Design review of a minibinder against chorismate lyase

The target is a chorismate lyase from an unclassified gammaproteobacterium, possibly a single domain of the protein. Every structure and binding outcome here comes from computation rather than experiment.

Target sequence: MNTLLNALNNIERDWLQSPQSLTKRLREFTHNKITHHLFYDGWGTADNLALAALSIDRTIKTWIRRMEWRYENEIWVPCSVIIPETSITDNTRELKNIKNQSIGDILFQDKKLMRTDFTFYKNSENNWTRHSIFYFKQQPLLIIENFLPPFFEKLCA

Starting binder, 71 residues: NRNKPVPSAKELKKAKIYAKNFFKSDDRTEKLILARQALARLLANSDVDLDALSDEEIFALFDKEYKKNLA

The predicted pose of the binder on its target:
Amino acid sequence: MNTLLNALNNIERDWLQSPQSLTKRLREFTHNKITHHLFYDGWGTADNLALAALSIDRTIKTWIRRMEWRYENEIWVPCSVIIPETSITDNTRELKNIKNQSIGDILFQDKKLMRTDFTFYKNSENNWTRHSIFYFKQQPLLIIENFLPPFFEKLCA
Amino acid sequence: NRNKPVPSAKELKKAKIYAKNFFKSDDRTEKLILARQALARLLANSDVDLDALSDEEIFALFDKEYKKNLA
């Protein structure tokens, strides 16, 4: 697997590598006290990392969602969802109308959902980050999840 | 006759992760997603079209391939 993850203990590694819905797992772990906070949902500019991950060029517009998972007034997992305009079809139009619902709750209703392996790295703020491409109704979208220290502290408590 | 591809060690390792989570899950849709993900790794070098299979065919194929490769 990724040697970068050797810095994490077994519990932390299991969480970052899990193919489970993170939404479902966070709800189970917190006894449904985890909260979802959307703060951006609209057209935007994908950065070079997102363009490369999605294999799209700069001329393709993207629908961007930015939200975070919070527990007891602490931010645990900031997330970004980057959806190429070409992935928004008549069959996937709900992707623009998710509002403050977790996108995971939408994606994991597709019994044919596929995803790429996770890519793991430390972001510019030195936080553990993973991303993968999901194929929702065969349309690609990128999800990026940052895991902050309060989350790891609670896992290990 | 060597007509059946064999999954790589990397693909087996990833399939084991999906299979572990398949057995932990109590949700049918999640089980189908995980089974399809595991099969995509186990059958990566084959011509099987997983999208053409029914839900029950997916479960049956997953059970067969799990026992063959991962159990």

The site spans two stretches of the target, each part helix and part loop. One runs from D14 to R25 and includes P19. The other runs from F108 to D117 and includes K111 and K112.

At the start, binder I17, Y18, N21 and L34 gather around target P19, while binder T29, L32, I33, R36 and Q37 lie along the second stretch. Salt bridges join binder K20 to target D14, binder D26 and E30 to target K24, binder R41 to target D117, and binder D55 to target K111. Each candidate mutates the parent, meaning the best binder so far, and is compared with it.

With K13I/I33A in place, the target is predicted to be engaged far worse than by the parent. Binder K13, on the first helix, only grazes target M1, whereas I33, on the second, nestles against target F108, D110, K111 and L113. The candidate cannot be placed reliably. Alanine probably leaves that patch unfilled, though the two mutations are not separated.

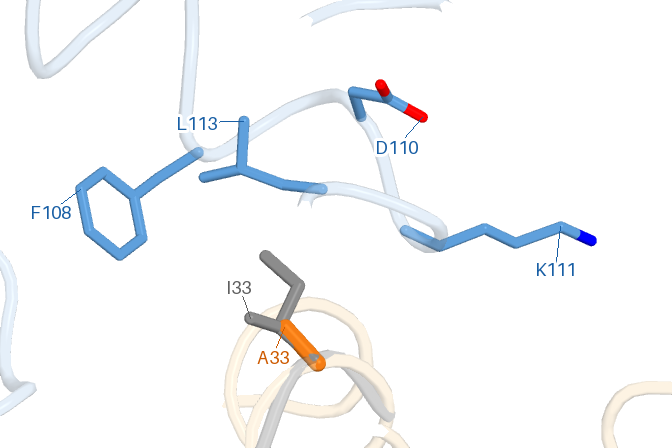
I33A laid onto the parent's pose near target F108, D110, K111 and L113, with the old side chain gray, the new one orange and target residues blue. In every panel, a dashed line is a polar contact in that particular model; only those that persist from model to model count as bonds in the text.

After I33F/L34E, predicted affinity is much lower, and no dependable binding mode emerges. Phenylalanine may be too bulky for the space binder I33 occupies, and glutamate puts a charge where neighboring L34 makes a nonpolar contact with target P19. Either could be responsible.

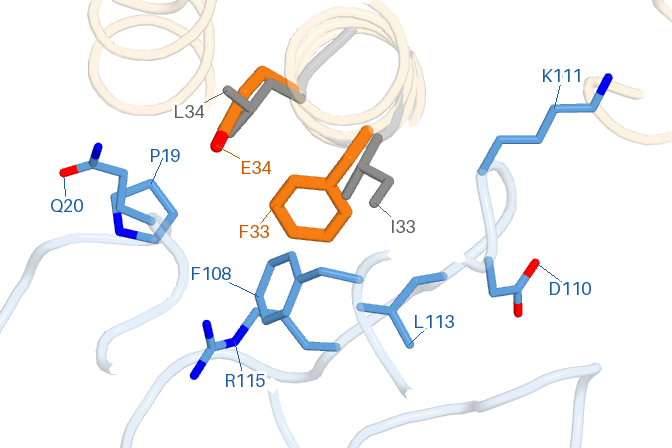
I33F/L34E laid onto the parent's pose, with target P19, F108 and L113 among the residues drawn.

The Y18K candidate is predicted to engage the target far less strongly than the parent. Binder Y18, on the first helix, rests against target P19, a natural partner for an aromatic ring. With lysine the placement becomes uncertain, perhaps because the ring is lost or because a positive charge is unwelcome here.

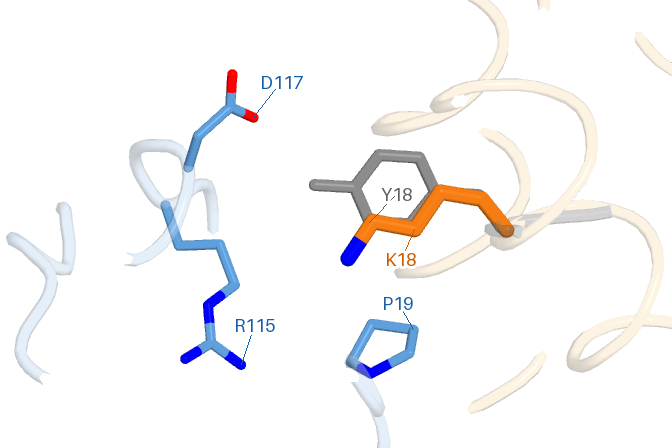
Y18K laid onto the parent's pose near target P19, R115 and D117.

L32V/R36E gives a binder expected to be much looser than the parent, with no trustworthy pose. On the second helix, L32 leans on target K111 and R36 on target K112. Glutamate would seem to relieve the repulsion between R36 and that lysine, but both replacements are shorter and may give up useful surface contact.

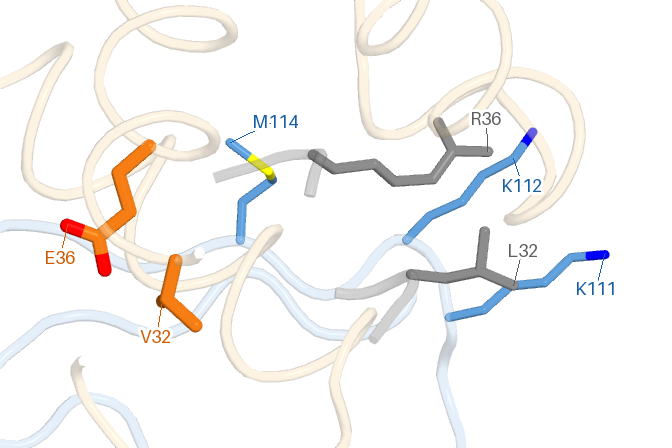
L32V/R36E laid onto the parent's pose near target K111, K112 and M114.

Against the parent, E30M/R41F is predicted to be far weaker. Hydrophobic side chains replace two salt-bridging residues on the second helix, E30 opposite target K24 and R41 opposite target D117. The model cannot settle on a complex, which suggests that at least one of these pairs matters.

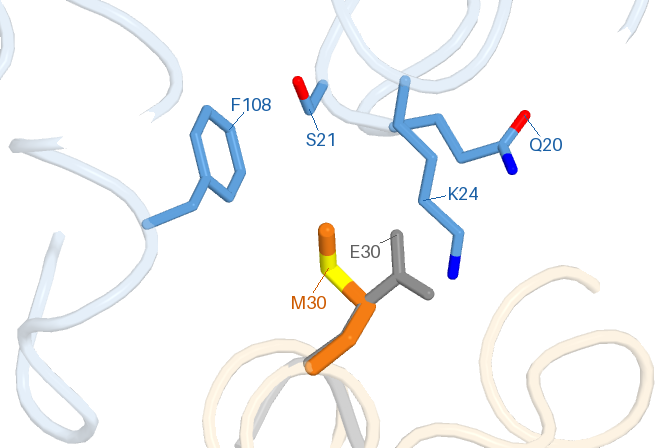
E30M laid onto the parent's pose near target Q20, S21, K24 and F108.

Y18E/N21Y is predicted to enhance affinity, and it becomes the parent. Binder E18 keeps the contact with target P19. Where binder N21 met only that proline, Y21 also covers target Q20 and hydrogen bonds to target D14. Meanwhile binder Q37 loses contact with target M114, and binder E11 comes near the like-charged target D117. The tyrosine's reach is a plausible source of the gain, but neither mutation is tested alone.

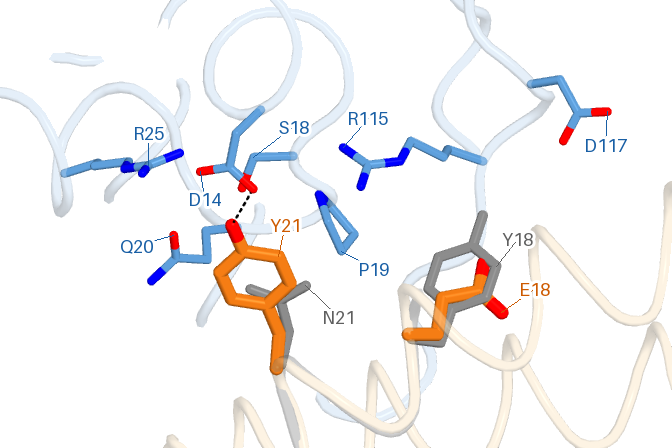
Y18E/N21Y with target D14, P19, Q20 and R25 among the residues drawn.

With K13E in place, the target is predicted to be engaged better than by the parent, so this mutation is carried forward too. Binder K13 has no persistent target contact in the parent, and E13 merely brushes target M1. The contacts do not explain the gain, though reducing the positive charge of the lysine-rich first helix may help.

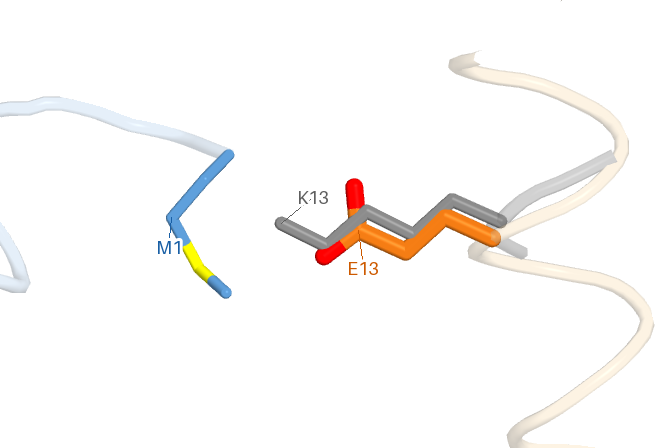
K13E beside target M1.

After E18L, computed affinity is much lower. Leucine still meets target P19, as glutamate did. Elsewhere, binder Q37 moves its hydrogen bond from the backbone of target R115 to that of L113, binder R36 comes close to the like-charged target K112, and binder E11 moves away from target D117. The loss may reflect this shifted fit. A more hydrophobic side chain beside the proline is evidently not enough.

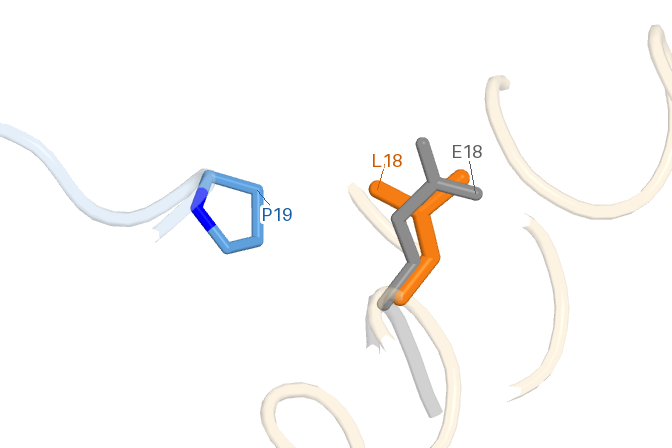
E18L beside target P19.

The R36Q candidate is predicted to engage the target far less strongly than the parent, and its position on the target is unresolved. Binder R36 lies against target K112. Since this mutation stands alone, it suggests that arginine's long side chain is worth more than the like-charge pairing costs.

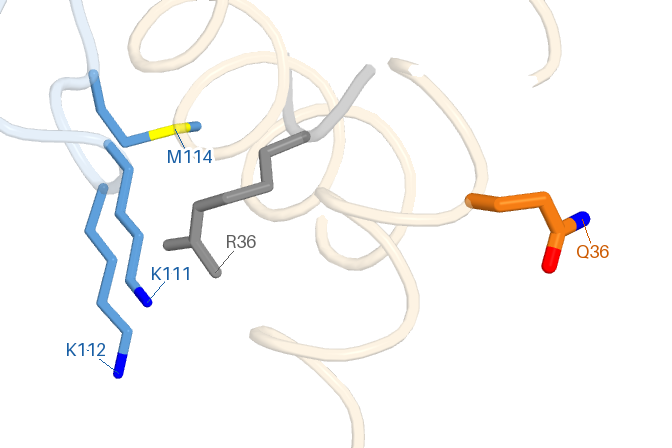
R36Q laid onto the parent's pose near target K111, K112 and M114.

E13M/D27E yields a binder expected to be much looser than the parent, with no reliable placement. Binder E13 only skims target M1, and D27, in the loop between the first two helices, only skims target K24. Such faint contacts do not account for so large a loss.

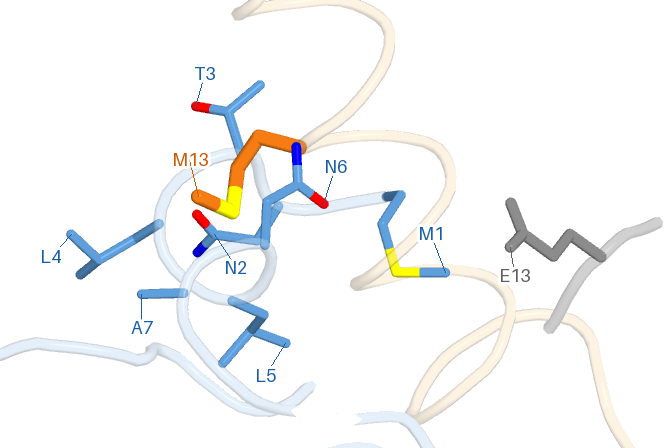
E13M laid onto the parent's pose near target M1 through A7.

Compared with the parent, I33F/R36Q is predicted to be far weaker, and no convincing complex forms. It alters both the contact of binder I33 with the patch around target F108 and L113 and that of binder R36 with target K112. R36Q already causes a large loss alone, so this says little about phenylalanine.

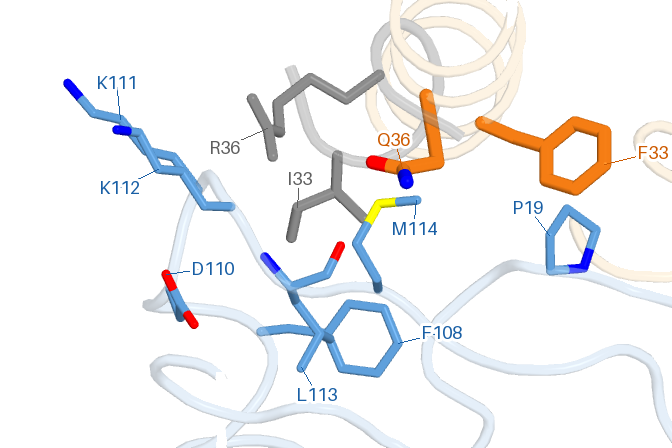
I33F/R36Q laid onto the parent's pose, with target F108, K111, K112 and L113 among the residues drawn.

E13K/D27M is predicted to reduce affinity. The binder adopts a different pose, in which neither new residue keeps its predecessor's light touch on target M1 or K24. The result agrees with the earlier preference for glutamate over lysine at binder position 13, although D27M may contribute.

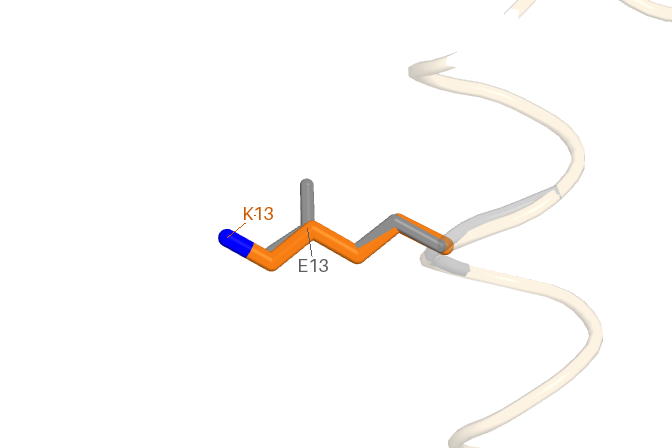
E13K with the parent laid onto the new pose, where no target residue is close enough to be drawn.

With E18L/L32M in place, the target is predicted to be engaged far worse than by the parent. The mutated binder positions face target P19 and K111 respectively, and the candidate's pose is uncertain. E18L is very costly by itself, so methionine cannot be judged, beyond failing to rescue it.

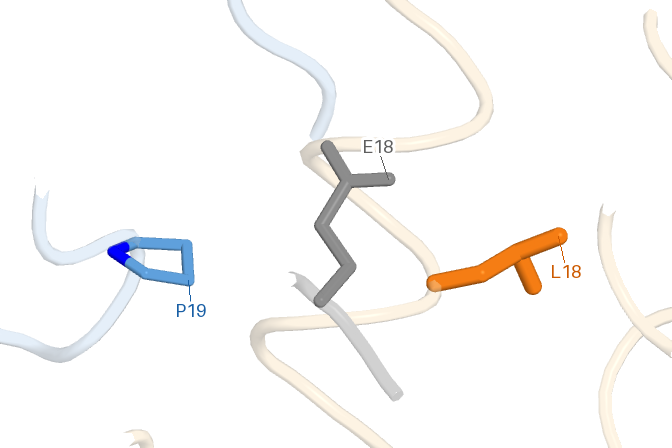
E18L laid onto the parent's pose beside target P19.

After L32N, predicted affinity is much lower and the binder finds no dependable placement. Binder L32 rests on target K111, whose long hydrocarbon stem offers a nonpolar surface. Asparagine is shorter and polar, and probably cannot cover that surface as leucine does.

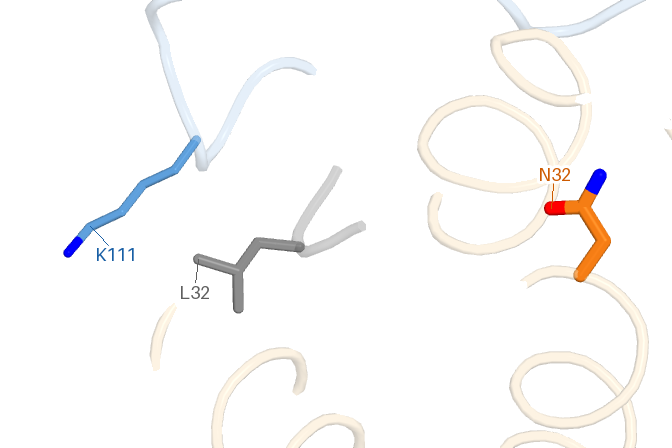
L32N laid onto the parent's pose beside target K111.

The D26W/L32Q candidate is predicted to engage the target less strongly than the parent, and in another pose. Binder loop position 26 has no lasting target contact in either this parent or the candidate. Binder Q32 leaves target K111 and just reaches target K122. That fits a preference for leucine, though the tryptophan's effect is not separated.

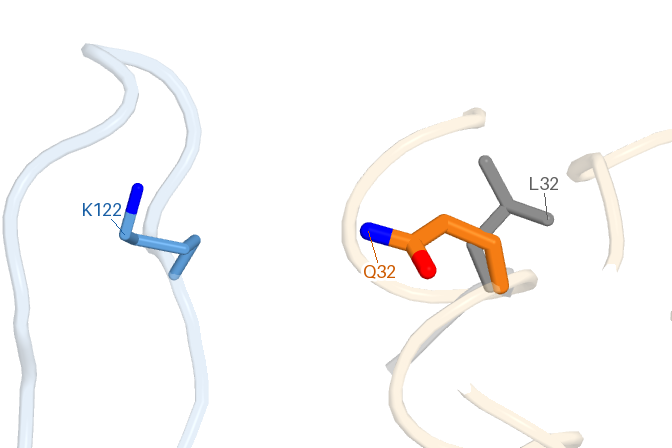
L32Q near target K122, with the parent laid onto the new pose.

E18M/R41Y gives a binder expected to be much looser than the parent. Binder M18 still meets target P19, while Y41 replaces arginine's salt bridge to target D117 with a hydrogen bond and surface contact. Binder Y21 loses a hydrogen bond it makes to target R25 in the parent, and binder E11 moves away from target D117. Losing the charge pair could be costly, but so could replacing E18.

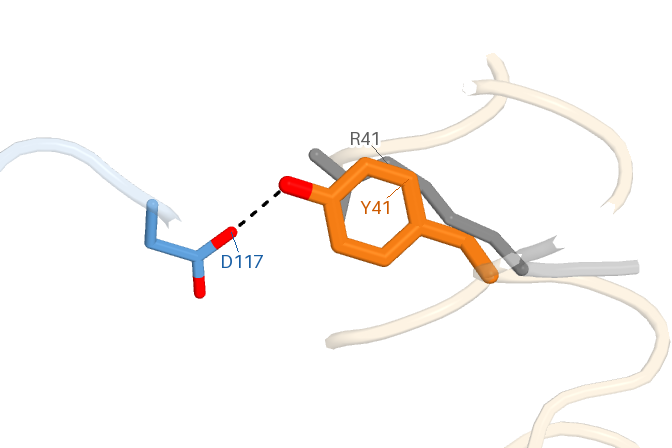
R41Y beside target D117.

Against the parent, K14N/R36Q is predicted to be weaker. Binder K14, on the first helix, lies against target D117 and forms a salt bridge with it, while binder R36 meets target K112. The candidate shifts to a different pose where neither new residue holds a contact. R36Q could explain the loss without any harm from K14N.

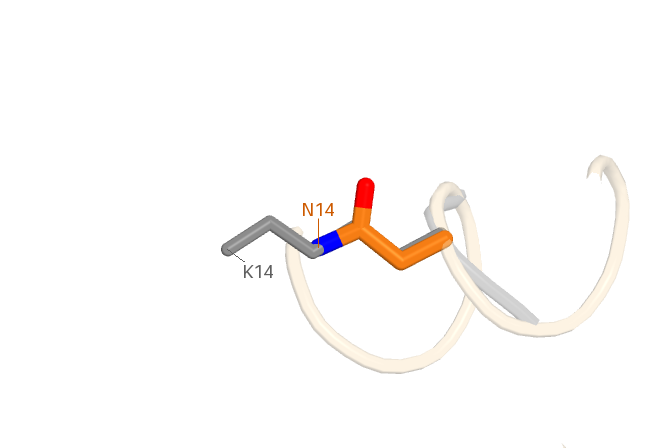
K14N with the parent laid onto the new pose, where no target residue is near enough to be drawn.

K14Q/N69Y is predicted to enhance affinity and is carried forward. Binder Q14 gives up the salt bridge and only grazes target D117, but binder K10, one helical turn away, now pairs with that aspartate. Position 69, on the binder's third helix, makes no stable target contact before or after. The exchange of partners may preserve the charge pairing, but it does not clearly explain the gain, and neither mutation can take the credit alone.

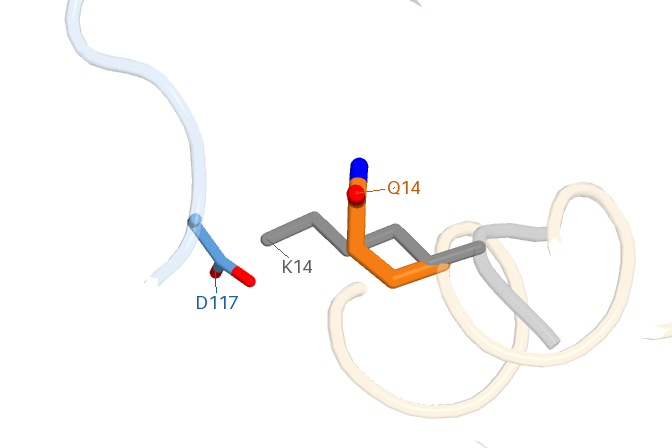
K14Q beside target D117.

This candidate is the best overall. It carries K13E/K14Q/Y18E/N21Y/N69Y, has a confidently modelled interface, and is predicted to bind far better than the starting design.

Final binder: NRNKPVPSAKELEQAKIEAKYFFKSDDRTEKLILARQALARLLANSDVDLDALSDEEIFALFDKEYKKYLA

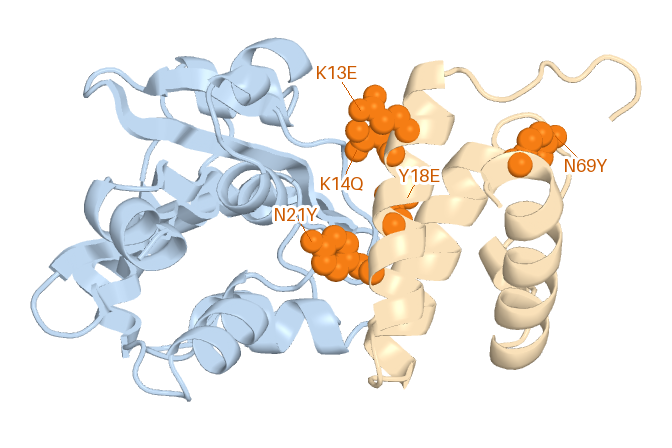
The whole final complex, with the target pale blue, the binder pale orange and the side chains that differ from the start as orange spheres.

The predictions favor a binder that surrounds target P19 and lies closely along the stretch from target F108 to R115. Binder I17, E18, Y21 and L34 enclose the proline, with the tyrosine also hydrogen bonding to target D14. Along the second stretch, the favored side chains are isoleucine at binder position 33, leucine at 32 against target K111, and arginine at 36 against target K112. L32 and R36 are supported by single mutations, while I33 is changed only in pairs. Binder T29 and the hydrogen bond from Q37 to the target R115 backbone complete this surface but are untested.

Around that center, the preferred design matches the target's charges, with binder K10 and R41 at target D117, binder K20 at target D14, binder E30 at target K24, and binder D55 at target K111. Glutamate is favored over lysine at binder position 13, despite making almost no contact.

The predictions argue against lysine or leucine at binder position 18, a short polar residue at 32, and trading R36 for glutamine merely to remove a like-charge pairing. Less directly, they discourage resizing I33 or replacing the salt-bridging E30 and R41 with hydrophobic or aromatic side chains.